# Fitting a helical minibinder to a cold-shock domain

This site asks a binder to cover exposed aromatic rings on a β-sheet while accommodating charged loops around them. The target is a cold-shock domain (CSD)-containing protein from Gammaproteobacteria, and the binder has 94 residues. All structures and binding effects here are computed, not measured.

Target sequence: MASGKVKWFNNAKGFGFLIADGKEMGDIFAHYSQIVGEGYKSLKANDRVLFDIIEGPKGPHACSIRSEANATQATGAQAHTQQDTVKA

Starting binder: DDEDIDDENLTINEFLRFLHRFDNRIEEIAANRESASEEEWRRLRRMFRRAERYFSKLRRKYENSDIEYARRFFFIARGIFLLIRREYLSLMRQ

In silico complex, binder last:
Amino acid sequence: MASGKVKWFNNAKGFGFLIADGKEMGDIFAHYSQIVGEGYKSLKANDRVLFDIIEGPKGPHACSIRSEANATQATGAQAHTQQDTVKA
Amino acid sequence: DDEDIDDENLTINEFLRFLHRFDNRIEEIAANRESASEEEWRRLRRMFRRAERYFSKLRRKYENSDIEYARRFFFIARGIFLLIRREYLSLMRQ
């Protein structure tokens, strides 16, 4: 579990990059399919977010991306409605 | 922009960073279509050829990878590339 901020996010194309707090690992890829929560999945520059990092030879990317302000509420109350983040 | 990414440094994340720069250039030219110079249009076409070349190299490496995570990540990047490619081609038809 990492915290950080959105460097930029292209909402029309559904991708962007995050910067992790206190970690020297460069930009971390973020795809809209990894944003947890209800409704339209979007981020904007400088939003505070929580996420898990997958490191690999392809570069780091984020999963389970959520707002830092709402993280505790989202994990406690809504597990039954957002399994697999299947909003596809 | 002008700096080519060689095979050793070409990762899916580097490709995605390049695609962001390309998408920004597409949006800039689309917003200033009437005033964009011929040099700006040539640079945009060069970026498109680079995007296709990078995609082709990554496709060969990852499209049929036995590592499911790597294959999935490639197909995400492919989806993004195809969206941007569609917008580029639409811009060029105008």

Each step makes replacements in the incumbent, the best design so far, and is compared with it.

## Step 1: R17Q

Binder R17, in helix 1, rests on target F17 and forms a salt bridge with target D27. Predicted affinity is similar with R17Q, so the incumbent stays.

Glutamine keeps the packing and hydrogen-bonds to D27, although binder H20 loses contact with target F15. A neutral hydrogen-bond donor seems to be enough here.

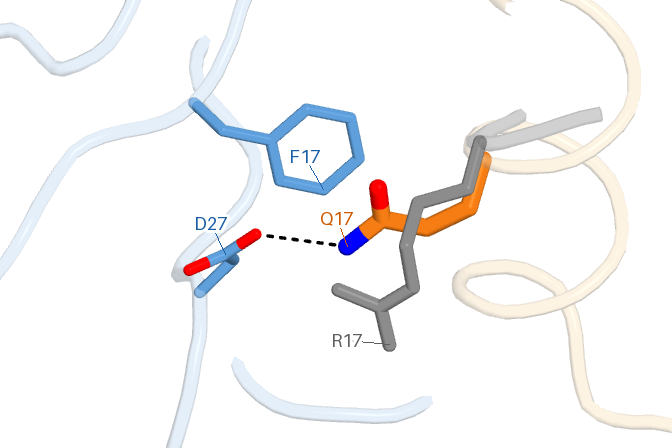
R17Q beside target F17 and D27, with the old side chain gray, the new one orange and target residues blue. The close-ups each come from a single predicted structure, whose polar contacts are dashed; some don't hold up in repeat predictions, and the text doesn't count them.

## Step 2: H20Y/Y62K/I84D

Binder H20 in helix 1 lies against target W8 and F15, Y62 in helix 2 against target K58, and I84 in helix 3 against target K13. Interaction is predicted to be strongly disfavoured, and the variant is dropped.

No reliable binding arrangement emerges. Tyrosine might crowd the aromatic patch, or the new lysine might repel K58, but the effects cannot be separated.

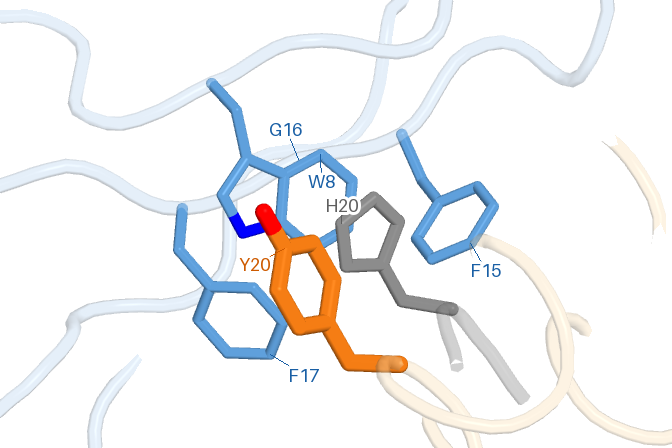
H20Y overlaid on the earlier design's pose, near target W8, F15 and F17.

## Step 3: L16I/F73T/L83Q

Binder L16 in helix 1 touches target F29. In helix 3, F73 meets target F29, K58 and H61, and L83 meets target K13. These replacements compromise predicted affinity and are not kept.

The binder's placement is uncertain. Making two hydrophobic contacts polar while reshaping a third may weaken the packing.

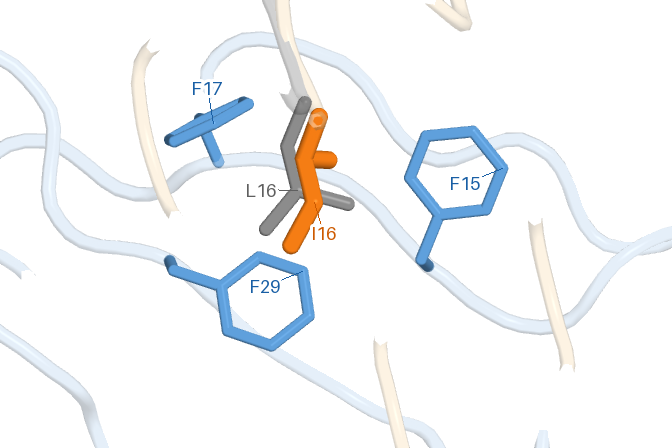
L16I near target F15, F17 and F29.

## Step 4: L16A/R17Q/E87D

Binder L16 contacts target F29, R17 contacts target F17 and D27, and E87 in helix 3 pairs with target K13. I'd call this a winner for predicted binding, and it becomes the incumbent.

A16 nestles against target F15, F17 and F29. Q17 keeps the F17 contact and hydrogen-bonds to D27, while D87 preserves the salt bridge. Alanine may let the helix settle closer to the rings. R17Q was neutral alone, which points toward the other replacements or the combination, without isolating a cause.

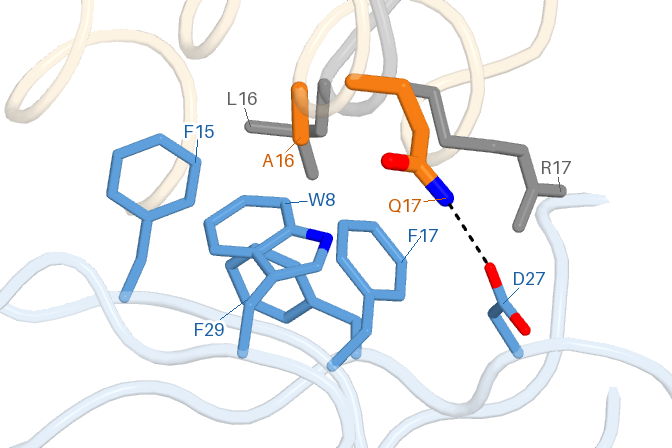
L16A and R17Q with target W8, F15, F17, D27 and F29.

## Step 5: D23L/Y69G/I80A

Binder D23 in helix 1 hydrogen-bonds to target N10 and pairs with target K13. In helix 3, Y69 lies against target I54, K58 and H61, and I80 against target F15, F29 and H31. The computed call is far worse, so the incumbent holds.

There is no dependable complex to inspect. Leucine cannot make aspartate's polar bonds, while glycine and alanine offer much less packing surface. Glycine may also loosen the helix.

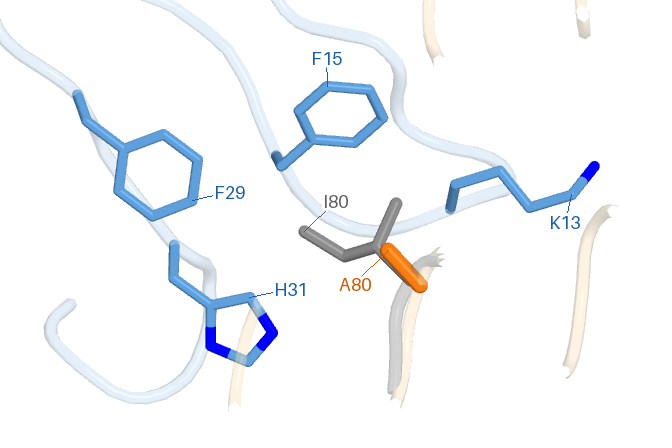
I80A superimposed on the earlier pose, with target K13, F15, F29 and H31.

## Step 6: Y69Q

Binder Y69, touching target I54, K58 and H61, now changes alone. Predicted binding goes down sharply, and tyrosine stays.

Although the new contacts are uncertain, this isolates position 69 as sensitive. Glutamine presumably gives up the ring's packing and supplies too little in exchange.

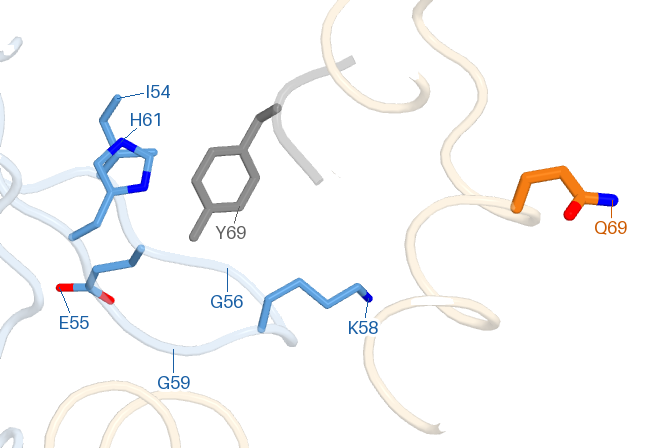
Y69Q overlaid on the earlier pose, near target I54, K58 and H61.

## Step 7: T11D/Q17F/Y69K

Binder T11, in the loop before helix 1, touches target K58. Q17 contacts target F17 and D27, and Y69 contacts target I54, K58 and H61. Modelled affinity is far lower than the incumbent's, and the variant is discarded.

The binder cannot be placed with confidence. Lysine at 69 could repel K58, and phenylalanine cannot keep the hydrogen bond to D27, though neither explanation is tested separately.

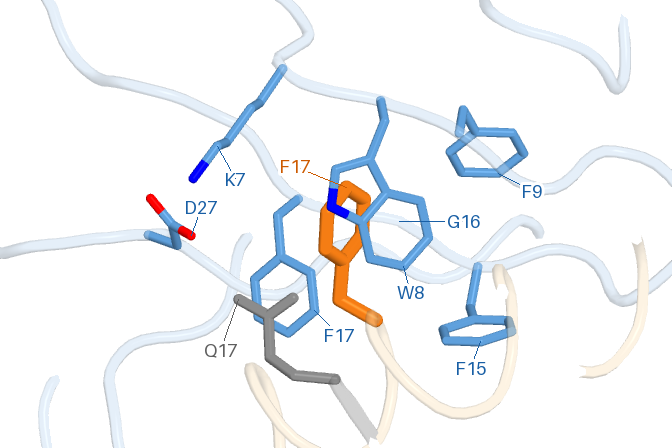
Q17F laid onto the earlier pose, near target W8, F15, F17 and D27.

## Step 8: Y69F/F73K/L83F

Binder Y69 and F73 both touch target K58 and H61, and also reach target I54 and F29, respectively. Binder L83 rests on target K13. Under this variant, interaction is expected to be heavily disfavoured, so nothing carries forward.

No trustworthy pose results. Position 69 loses its hydroxyl and 83 grows bulkier, but one plausible problem is the positive charge introduced at 73, beside K58.

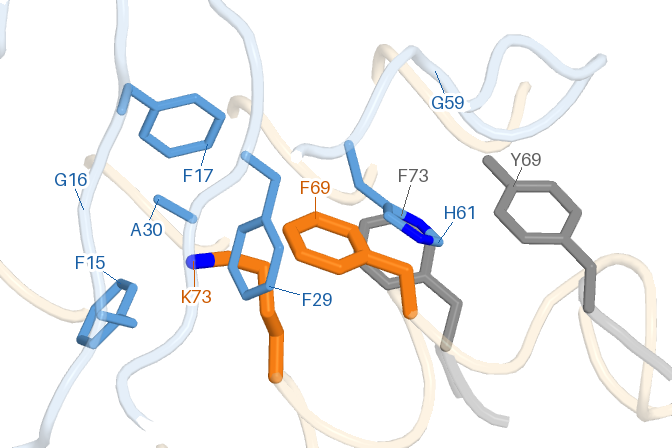
Y69F and F73K overlaid on the earlier pose, near target F29, G59 and H61.

## Step 9: N13I/D23Q/A70Q

Binder N13 in helix 1 touches target F17 and G59 and hydrogen-bonds to the backbone of target P60. D23 bonds with target N10 and K13, and A70 in helix 3 touches target K58. The combination severely compromises predicted affinity and is set aside.

I13 adds contact with target F29 but loses the hydrogen bond. Q23 merely rests against K13, and Q70 grazes target P57. Binder Q17 also loses its bond to target D27, and Y69 its contact with target I54. The extra nonpolar surface apparently cannot make up for these losses.

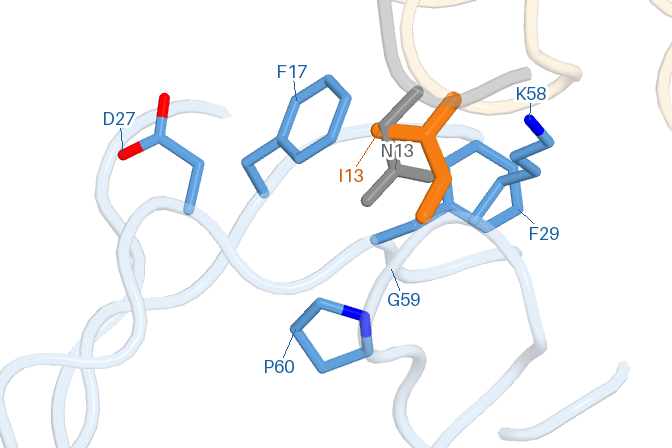
N13I among target F17, F29, G59 and P60.

## Step 10: E27Q/A70D/F73I

Binder E27 in helix 1 only brushes target K13. A70 touches target K58, and F73 lies against target F29, K58 and H61. I'd count this as a predicted win, and all three replacements enter the incumbent.

D70 keeps the K58 contact and adds a salt bridge. I73 retains K58 and H61 but gives up F29, while Q27 remains peripheral. The new charge pair is an attractive explanation, though the other replacements may contribute.

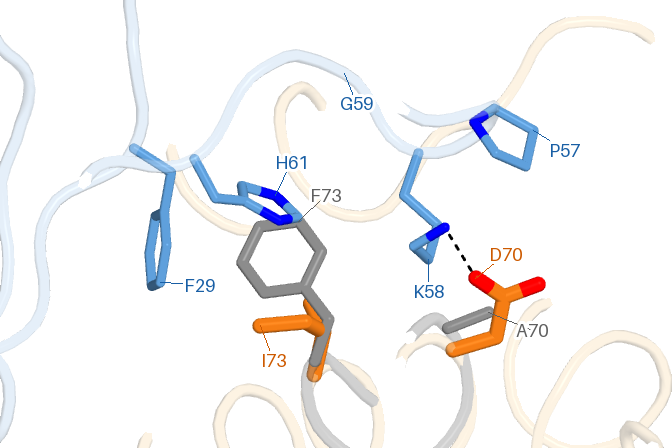
F73I and A70D with target F29, K58 and H61.

## Step 11: Y69D

In this incumbent, binder Y69 lies against target I54, K58 and H61 and hydrogen-bonds to H61. The computed call for Y69D is better, and it is carried forward.

D69 gives up I54 but still touches and hydrogen-bonds to H61, and it forms a salt bridge with K58. Binder I12 gains a backbone hydrogen bond with K58, while binder N13 loses a hydrogen bond to H61. Charge pairing plausibly compensates for the missing ring as neutral glutamine could not, although Y69Q was tried in an earlier background.

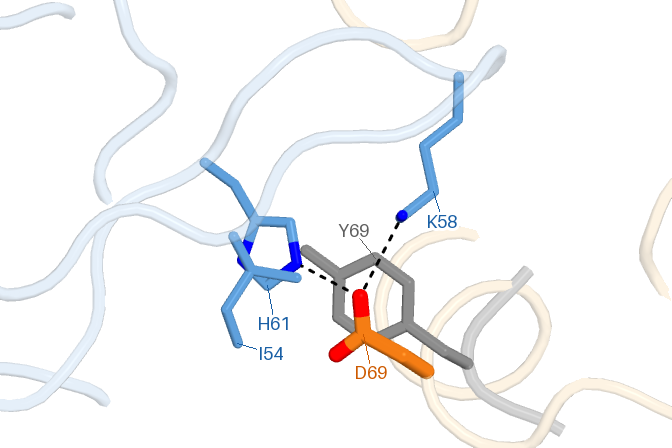
Y69D beside target I54, K58 and H61.

## Step 12: E40D

Binder E40, in helix 2, has no persistent contact with the target. Predicted binding stays put, and so does the incumbent.

D40 makes no lasting contact either. Shortening a side chain away from the interface while keeping its charge would be expected to matter little.

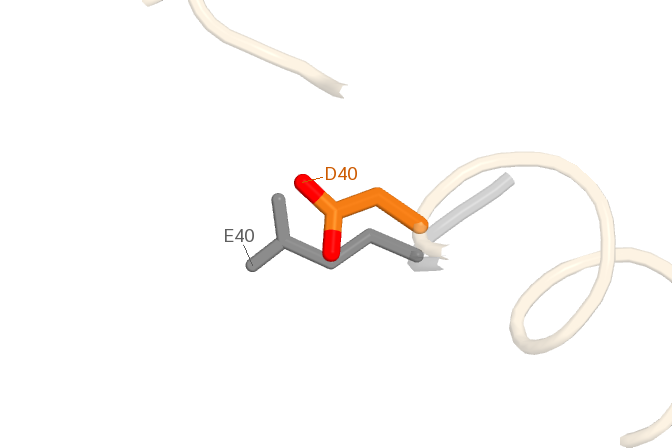
E40D, with no target residue close enough to draw.

## Step 13: N13G/H20I/Y62I

Binder N13 touches target F17 and G59 and hydrogen-bonds to the target backbone at K58 and P60. H20 meets target W8, N10 and F15, and Y62 meets K58. Predicted affinity falls far below the incumbent's, and the variant is dropped.

The bound geometry is unresolved. Glycine removes a side chain and may fray helix 1, while branched isoleucines may be poor substitutes for flat rings.

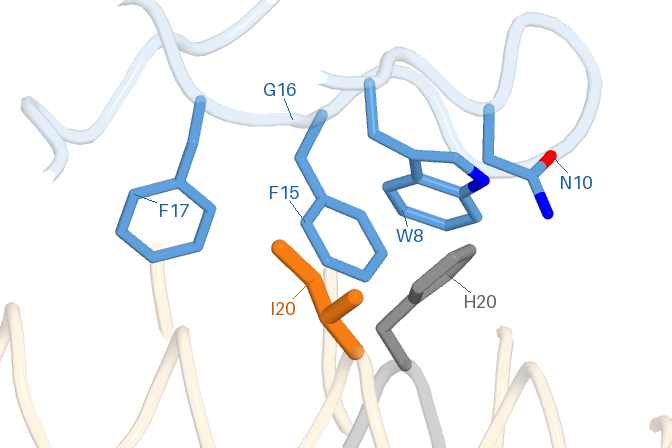
H20I near target W8, N10 and F15.

## Step 14: I12G

Binder I12, at the start of helix 1, holds target K58 through packing and a backbone-to-backbone hydrogen bond. With I12G, modelled interaction is strongly disfavoured, so isoleucine stays.

G12 hardly reaches K58, and binder D69 loses both its salt bridge to K58 and its hydrogen bond to target H61. Isoleucine seems to help position the lysine's loop, supporting contacts made by another helix.

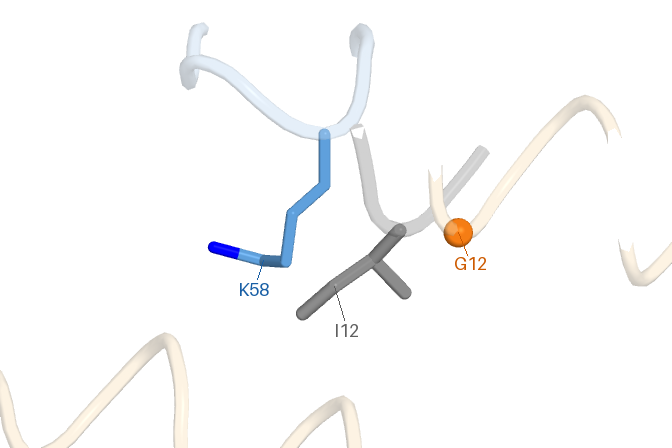
I12G beside target K58.

## Step 15: D70W

Binder D70 rests against target K58 and forms a salt bridge with it. D70W compromises predicted affinity and is not kept.

Tryptophan lies on target P57 instead, and binder D69 loses its salt bridge too. Ring packing on proline appears to be worth less than the charge pairs it displaces.

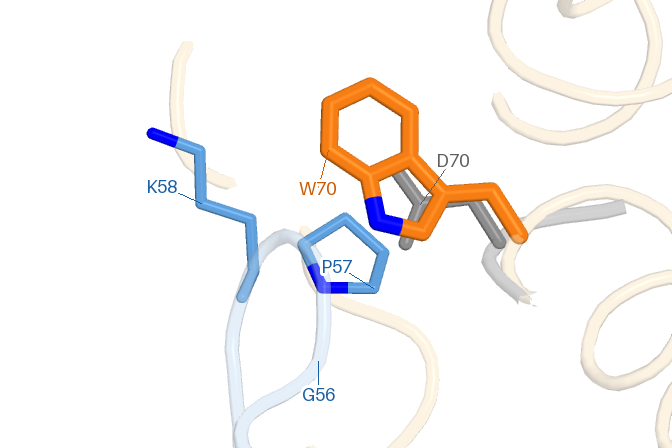
D70W with target G56, P57 and K58.

## Step 16: T11Y/D69L/I73T

Binder T11 touches target K58, D69 bonds with target K58 and H61, and I73 lies against both. I'd call this a heavy loser for predicted binding, and the incumbent stands.

Y11 still touches K58, but L69 retains only packing against H61, which T73 scarcely reaches. Binder I12 and N13 lose their backbone bonds to K58, and I12 its packing as well. The network around the lysine seems to unravel, though no single replacement can be blamed.

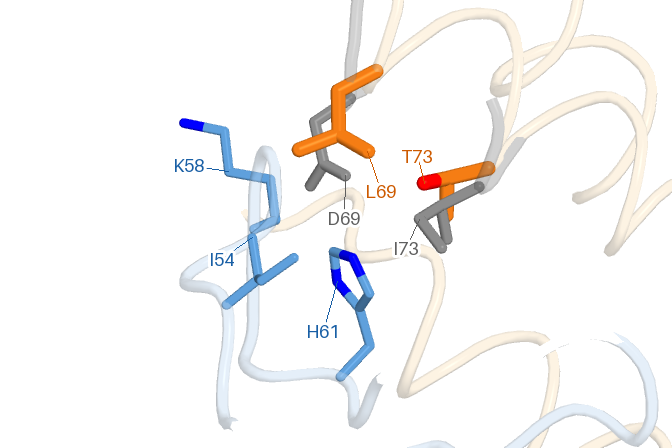
D69L and I73T near target I54, K58 and H61.

## What this target wants from a binder

The best design, from step 11, carries L16A/R17Q/E27Q/Y69D/A70D/F73I/E87D. It is predicted to bind far better than the start, with a confidently modelled interface.

Final binder: DDEDIDDENLTINEFAQFLHRFDNRIQEIAANRESASEEEWRRLRRMFRRAERYFSKLRRKYENSDIEDDRRIFFIARGIFLLIRRDYLSLMRQ

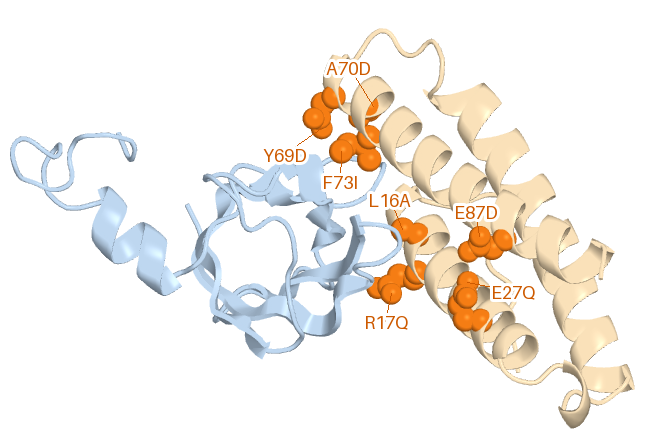
The final complex, with the target pale blue, the binder pale orange and side chains that differ from the start as orange spheres.

The predictions favour surrounding target K58 with both charge and packing. Binder D69 and D70 supply salt bridges, T11, I12, Y62 and I73 supply packing, and I12 and N13 add backbone hydrogen bonds. Single replacements support positions 12, 69 and 70 most directly.

Over the target's aromatic sheet, the favoured design has small A16, a flat ring at H20, and hydrophobic I76 and I80, although 76 was never varied. Either arginine or glutamine at binder position 17 suits target D27. Target K13 is met by acidic binder D23 and D87, alongside nonpolar L83 and I84.

The predictions argue against glycine at binder position 12, glutamine at 69 and tryptophan at 70. More tentatively, since the evidence comes from combined replacements, they discourage lysines near target K58, threonine at 73, and giving up the polar bonds of binder N13 and D23.